User: A binder to this site on Escherichia coli dihydrofolate reductase type A13 must cover exposed hydrophobic side chains while accommodating the charged and polar groups among them. How do changes to a nanobody affect that balance?

The target sequence is MNPESVRIYLVAAMGANRVIGNGPDIPWKIPGEQKIFRRLTESKVVVMGRKTFESIGKPLPNRHTVVLSRQAGYSAPGCAVVSTLSHVSPSTAEHGKELYVARGAEVYALALPHANGVFLSEVHQTFEGDAFFPVLNAAEFEVVSSETIQGTITYTHSVYARRNG

The starting nanobody is QVQLQESGGGLVQPGGSLRLSCAASGFTISDHVTYWVRQAPGEGREWVSVITAYGGRTYYADSVKGRFTIARDNVKNTLYLLMDSLKSDDTAVYYCAALIEDEQTGVPKLHWGQGTQVTVSS

Folding the sequences together gives this model.
Amino acid sequence: MNPESVRIYLVAAMGANRVIGNGPDIPWKIPGEQKIFRRLTESKVVVMGRKTFESIGKPLPNRHTVVLSRQAGYSAPGCAVVSTLSHVSPSTAEHGKELYVARGAEVYALALPHANGVFLSEVHQTFEGDAFFPVLNAAEFEVVSSETIQGTITYTHSVYARRNG
Amino acid sequence: QVQLQESGGGLVQPGGSLRLSCAASGFTISDHVTYWVRQAPGEGREWVSVITAYGGRTYYADSVKGRFTIARDNVKNTLYLLMDSLKSDDTAVYYCAALIEDEQTGVPKLHWGQGTQVTVSS
Repeated sequence: MNPESVRIYLVAAMGANRVIGNGPDIPWKIPGEQKIFRRLTESKVVVMGRKTFESIGKPLPNRHTVVLSRQAGYSAPGCAVVSTLSHVSPSTAEHGKELYVARGAEVYALALPHANGVFLSEVHQTFEGDAFFPVLNAAEFEVVSSETIQGTITYTHSVYARRNG
Repeated sequence: QVQLQESGGGLVQPGGSLRLSCAASGFTISDHVTYWVRQAPGEGREWVSVITAYGGRTYYADSVKGRFTIARDNVKNTLYLLMDSLKSDDTAVYYCAALIEDEQTGVPKLHWGQGTQVTVSS
């Protein structure tokens, strides 16, 4: 990845205990969150880990889906497969030079040092899970917008930008 | 090296109070999300309470709201669980935990203490 030529964003939803998943499952359904995700990523390059792709079973509609896998010979029909984030950059040339990282604790960890921003939904409940979203260091990221959405499940959607440091 | 050591558990009558402590070493507790989690015999674990990094926002399981308080002392690098109005259903091993990024991969991982037994018995 040449992060200076591509803008990188993380998109995530997590519980109050920072859980993002439990094995192959996402433990919640947040009304409207799938619509927010689609709106952010429509016509963009979206990177996800192998486990997430296998859970979905197909490429995301109207997006250029890239699966990150170090497994030799891994095949994801309808998707590009790469072994490192740096190999995604050529795919972004016709997609606004933006890359959205959408799931997987390992993929988030790889991308976070290079991320220009984070779109984060924080559900106001704890959930059982085995994968967690990293803490965003306040010295590196600032909140540029935040809105709490009341509903069957209350959550706060925040946009973070990397600080000019 | 990351270490978490719980203390303060014991036998208490219903309606009683206890304070659990978790002394942390090898990391700064205020920079991390920290937790109290309990497990009763033959049951799954329950996330009792969470205190977030920076800002210190707290969350509680419905089963303990209004009775339990999570707090930390950043000078002593210690996490607390203040338990009031204890019930027999609160009997469990209580663990503190911290969410710490793996040094090599950056992936957040839970680090657990050894646990302290709380028994509420009439």

Reply: All structures and shifts in binding described here are computed predictions, not measurements. Each design modifies the incumbent, the best design so far. Numbering runs sequentially along each chain, without an antibody scheme.

User: In the binder's CDR3, G106 grazes target A109, and V107 rests against target A105 and E106. Does G to I at position 106, with V to I at 107, reduce affinity?

Reply: Yes, predicted affinity falls sharply, so the start remains the incumbent. I106 meets target A109 and P113, while I107 keeps only E106. Binder R45 loses its salt bridge to target E128, and binder W47 leaves target F132. Added bulk beside the target helix may shift the whole nanobody.

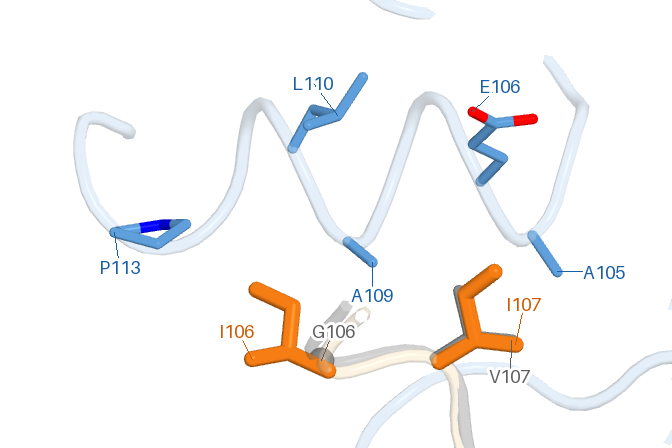
G to I at 106 and V to I at 107 near target A105, E106, A109 and P113, with old side chains gray, new ones orange and target residues blue. Throughout, dashed lines are the polar contacts of just the one model drawn; only those that persist from model to model count as bonds in the text.

User: Binder V33 in CDR1 touches target R18, and P108 in CDR3 touches target F132 and P134. With V to Y at position 33 and P to D at 108, does the nanobody hold on more tightly?

Reply: Seemingly not; its modelled grip loosens greatly, and the incumbent stays. No reliable pose emerges, so contacts cannot explain the loss. A carboxylate facing hydrophobic residues could be costly, but neither change is isolated.

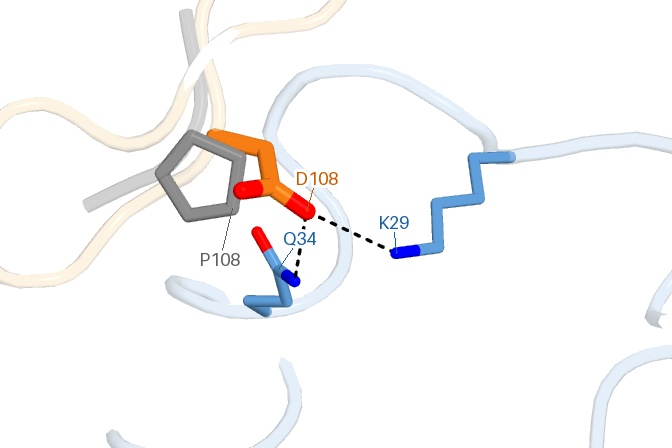
P to D at 108, with the old binder overlaid on the new pose and target K29 and Q34 shown.

User: Binder E101 in CDR3 only brushes target P134 and V135. How does E to A at position 101 affect the thermodynamic favourability of binding?

Reply: It is predicted to be essentially unaffected, so the glutamate stays. A101 makes no lasting contact, suggesting this position contributes little. Target E122 trades its salt bridge with binder R57 for contact with binder Y59.

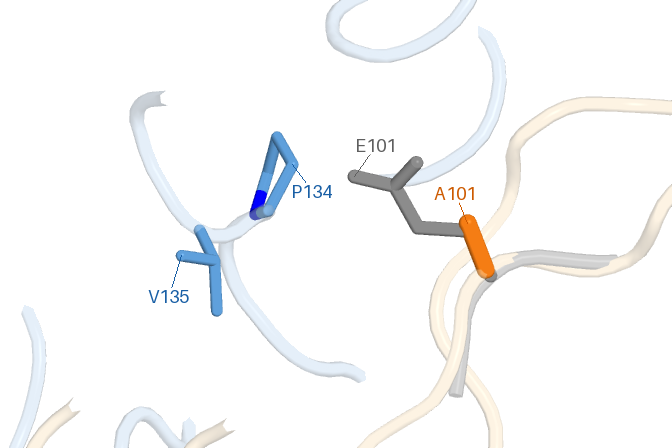
E to A at 101, with target P134 and V135.

User: Is P to Y at position 108 alone, replacing the proline against target F132 and P134, likely to strengthen binding?

Reply: Yes, stronger binding is predicted, and this becomes the incumbent. Y108 lies against target P134 and V135. Its ring may suit that hydrophobic stretch, or removing proline may let CDR3 settle more comfortably.

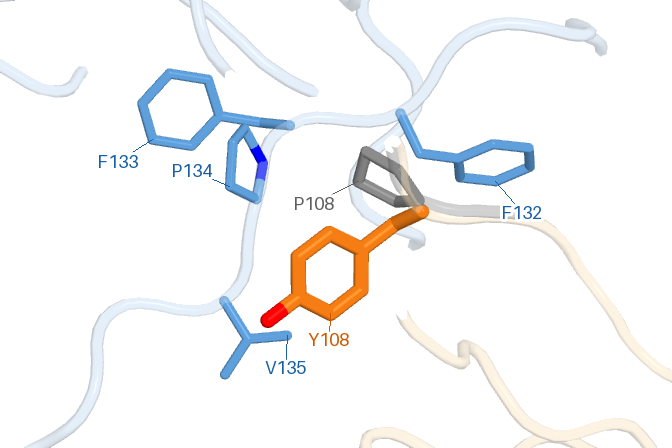
P to Y at 108, with target F132, F133, P134 and V135.

User: Judge V to H at position 107, where valine contacts target A105 and E106: does binding drop?

Reply: Yes, computed binding drops steeply, and valine stays. H107 keeps target E106 but loses A105. New hydrogen bonds, from binder R57 to target H124 and T156 and from binder Y108 to the target V135 backbone, do not compensate. This helix probably suits an aliphatic side chain better than a polar ring.

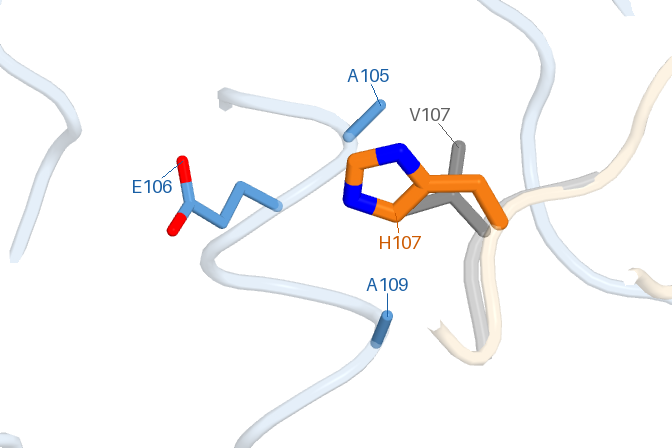
V to H at 107, with target A105, E106 and A109.

User: Binder G106 skims target A109, and Y108 covers target P134 and V135. Does G to W at position 106, with Y to F at 108, reduce affinity?

Reply: Yes, expected affinity decreases greatly, and neither change is kept. F108 preserves the tyrosine's contacts, while W106 reaches target P113. Binder Y59 loses target H124 and Q125, and binder L99 loses target R18. Tryptophan may displace the binder, though the missing hydroxyl could also matter.

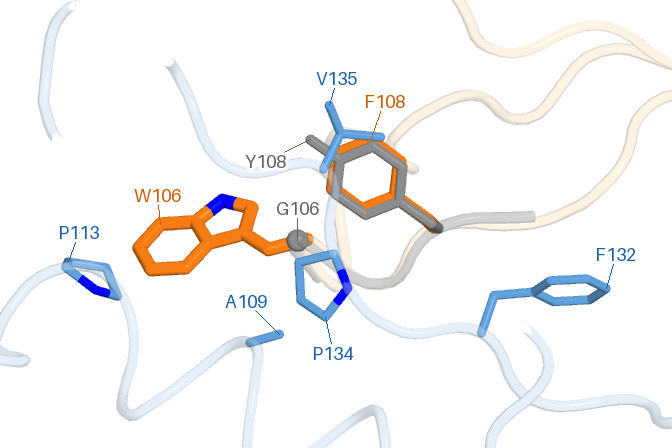
G to W at 106 and Y to F at 108, with target A109, P113, P134 and V135.

User: Binder Y35 in CDR1 leans on target N17 and hydrogen-bonds to its backbone. Does Y to V at position 35, with Y to M at 108 beside target P134 and V135, give a tighter hold?

Reply: Seemingly not; the predicted hold is far looser, and both tyrosines stay. V35 has no stable partner, and M108 retains only target P134. Losing the backbone hydrogen bond is a plausible cost, but the changes cannot be separated.

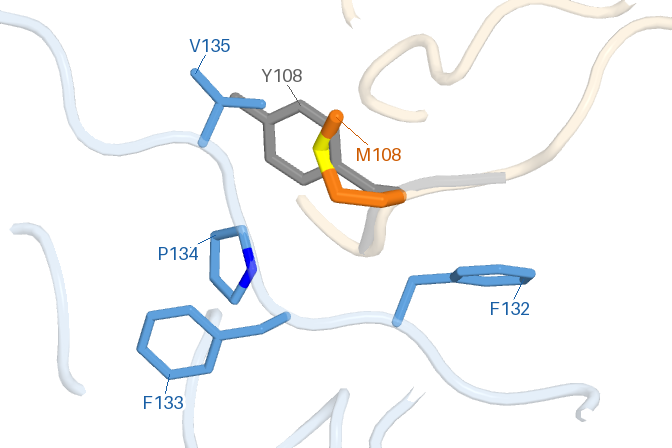
Y to M at 108, with target F132, F133, P134 and V135.

User: Binder V33 touches target R18, while T52 in CDR2 has no consistent contact. How do V to Y at position 33 and T to Y at 52 affect the favourability of binding?

Reply: It goes up slightly in the prediction, making this the incumbent. Y33 hydrogen-bonds to target R18 and lies against both R18 and V135, while Y52 hydrogen-bonds to target E122. Tyrosine's length probably brings a hydroxyl within reach of each charged group, though either change could supply the gain.

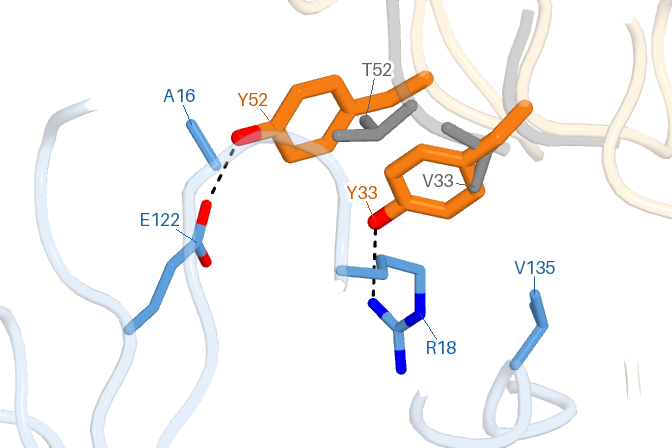
V to Y at 33 and T to Y at 52, with target A16, R18, E122 and V135.

User: Binder Y54 in CDR2 now just grazes target V135, and V107 sits against target A105 and E106. Is Y to L at position 54, with V to I at 107, likely to strengthen binding?

Reply: No, it is predicted to weaken it, so the incumbent stands. I107 keeps valine's partners, and L54 only brushes target L136 and A138. Binder R57 loses its salt bridge to target E122, but that also happened without penalty when position 101 changed, so the contacts offer no clear explanation.

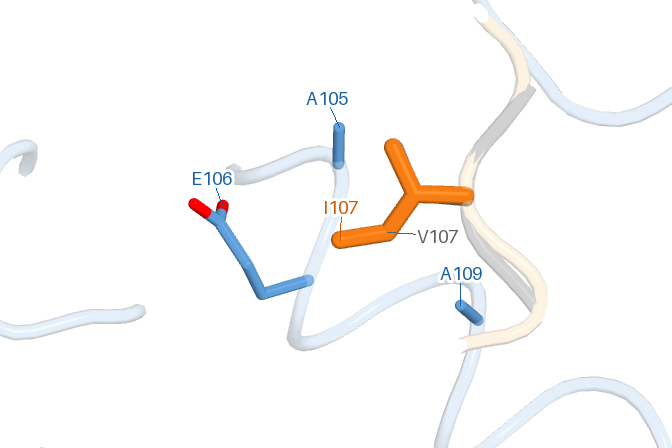
V to I at 107, with target A105, E106 and A109.

User: In the binder's CDR3, E103 has no regular partner and L110 touches target F132. Judge E to P at position 103 with L to P at 110: does binding drop?

Reply: No, modelled binding climbs slightly, and both prolines join the incumbent. P103 stays free of lasting contacts, and P110 still meets target F132. Binder R45 settles against target E128, the binder W47 backbone hydrogen-bonds to target T126, and binder Y59 bonds to the target H124 backbone, while binder R57 loses its salt bridge. One or both prolines may stiffen CDR3 in a useful shape.

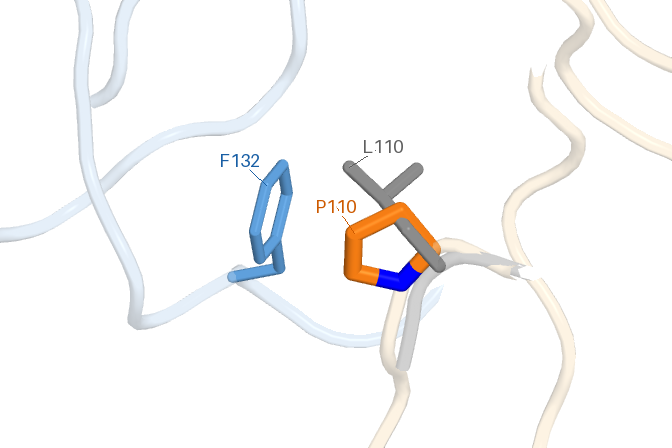
L to P at 110, with target F132.

User: Binder L99 in CDR3 contacts target R18 and F132, and G106 lightly touches target A109. Does L to F at position 99, with G to F at 106, reduce affinity?

Reply: Yes, computed affinity decreases sharply, leaving the incumbent in place. The pose is too uncertain to read contacts from. Crowding by the rings is possible, consistent with the other designs that enlarge position 106.

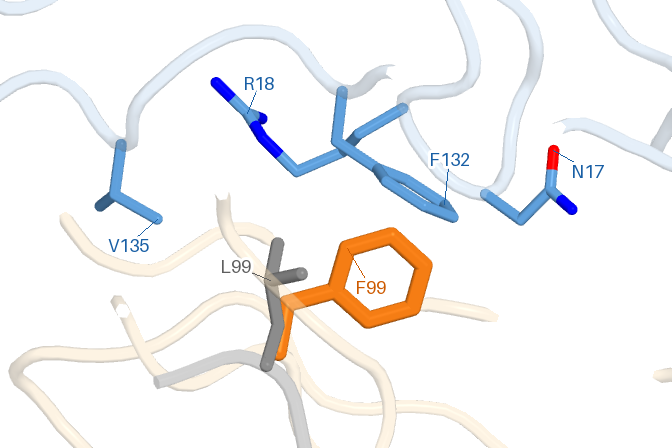
L to F at 99, with target N17, R18, F132 and V135.

User: Binder Y33 engages target R18 and V135, and Y108 meets target P134 and V135. Does Y to G at position 33, with Y to V at 108, tighten the grip?

Reply: Seemingly not; the predicted grip is much weaker, and neither change carries forward. There is no dependable pose, though removing both rings plausibly strips away the packing around target V135.

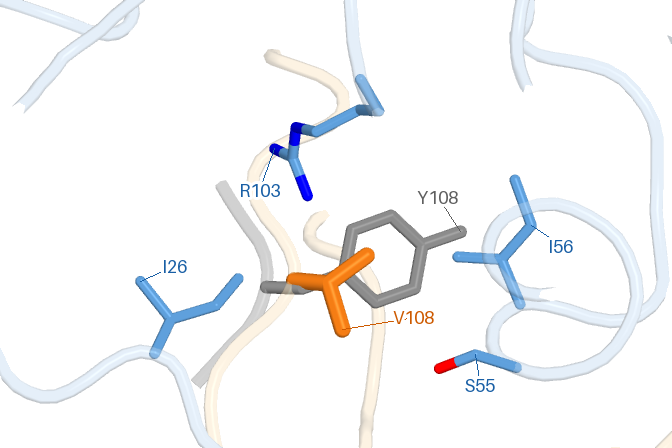
Y to V at 108, with the old binder overlaid on the new pose and target I26, S55, I56 and R103 shown.

User: Binder V107 rests on target A105 and E106, and Y108 on target P134 and V135. How do V to I at position 107 and Y to N at 108 affect the favourability of binding?

Reply: It is about unchanged in the model, so the incumbent stays. I107 keeps the helix contacts, while N108 only skims target F132, P134 and V135. Binder R57 regains its salt bridge, and binder Y59 loses its backbone hydrogen bond and its contacts with target Q125 and T126. A ring at 108 appears dispensable here.

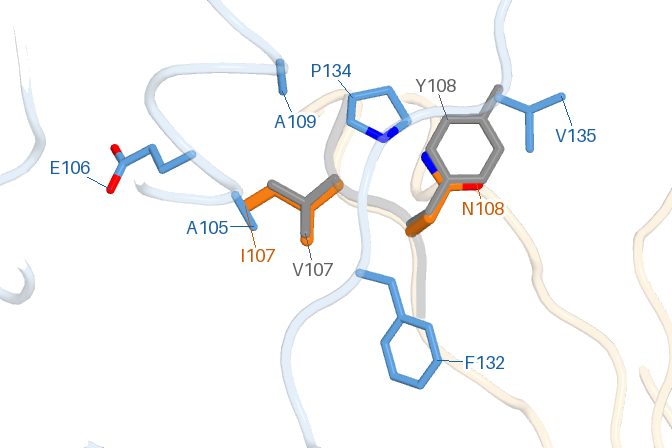
V to I at 107 and Y to N at 108, with target A105, E106, F132, P134 and V135.

User: Starting from those same valine and tyrosine contacts, is V to I at position 107, with Y to H at 108, likely to strengthen binding?

Reply: No, the predicted effect is roughly neutral, and the incumbent remains. I107 touches target E106, while H108 covers target P134 and V135 and hydrogen-bonds to the V135 backbone. Binder Y52 and R57 gain contacts with target E122, and binder Y59 bonds to the target Q125 backbone. Histidine seems an adequate substitute, but the added contacts bring no evident benefit.

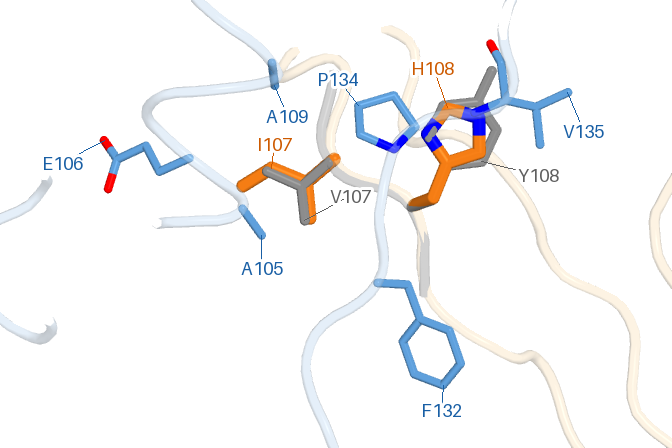
V to I at 107 and Y to H at 108, with target A105, E106, P134 and V135.

User: Which design ranks highest overall?

Reply: The incumbent carrying Y33, Y52, P103, Y108 and P110, which is predicted to bind far better than the start.

Its sequence is QVQLQESGGGLVQPGGSLRLSCAASGFTISDHYTYWVRQAPGEGREWVSVIYAYGGRTYYADSVKGRFTIARDNVKNTLYLLMDSLKSDDTAVYYCAALIEDPQTGVYKPHWGQGTQVTVSS

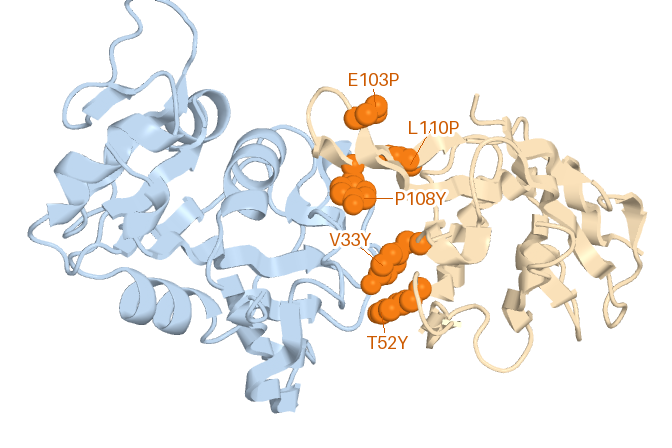
The whole final complex, with the target pale blue, the binder pale orange and side chains that differ from the start as orange spheres.

User: What does this target want from a binder?

Reply: The predictions favor tyrosines that reach its polar groups: binder Y33 to target R18, Y35 to the target N17 backbone, Y52 to target E122 and Y59 to the target H124 backbone. The binder's framework also takes part, with R45 pairing with target E128, W47 against target N17, T126 and F132, and V50 against target N17, although these positions are never varied.

In CDR3, they favor L99 and P110 against target F132, and a small aliphatic residue at 107 against the target helix. At binder position 108, beside target P134 and V135, tyrosine improves on proline, while histidine and asparagine are tolerated alongside I107.

They disfavor histidine at binder position 107. On the less certain evidence of paired changes, they also disfavor bulk at 106, phenylalanine at 99, aspartate at 108, and giving up the tyrosines at 33, 35 or 54.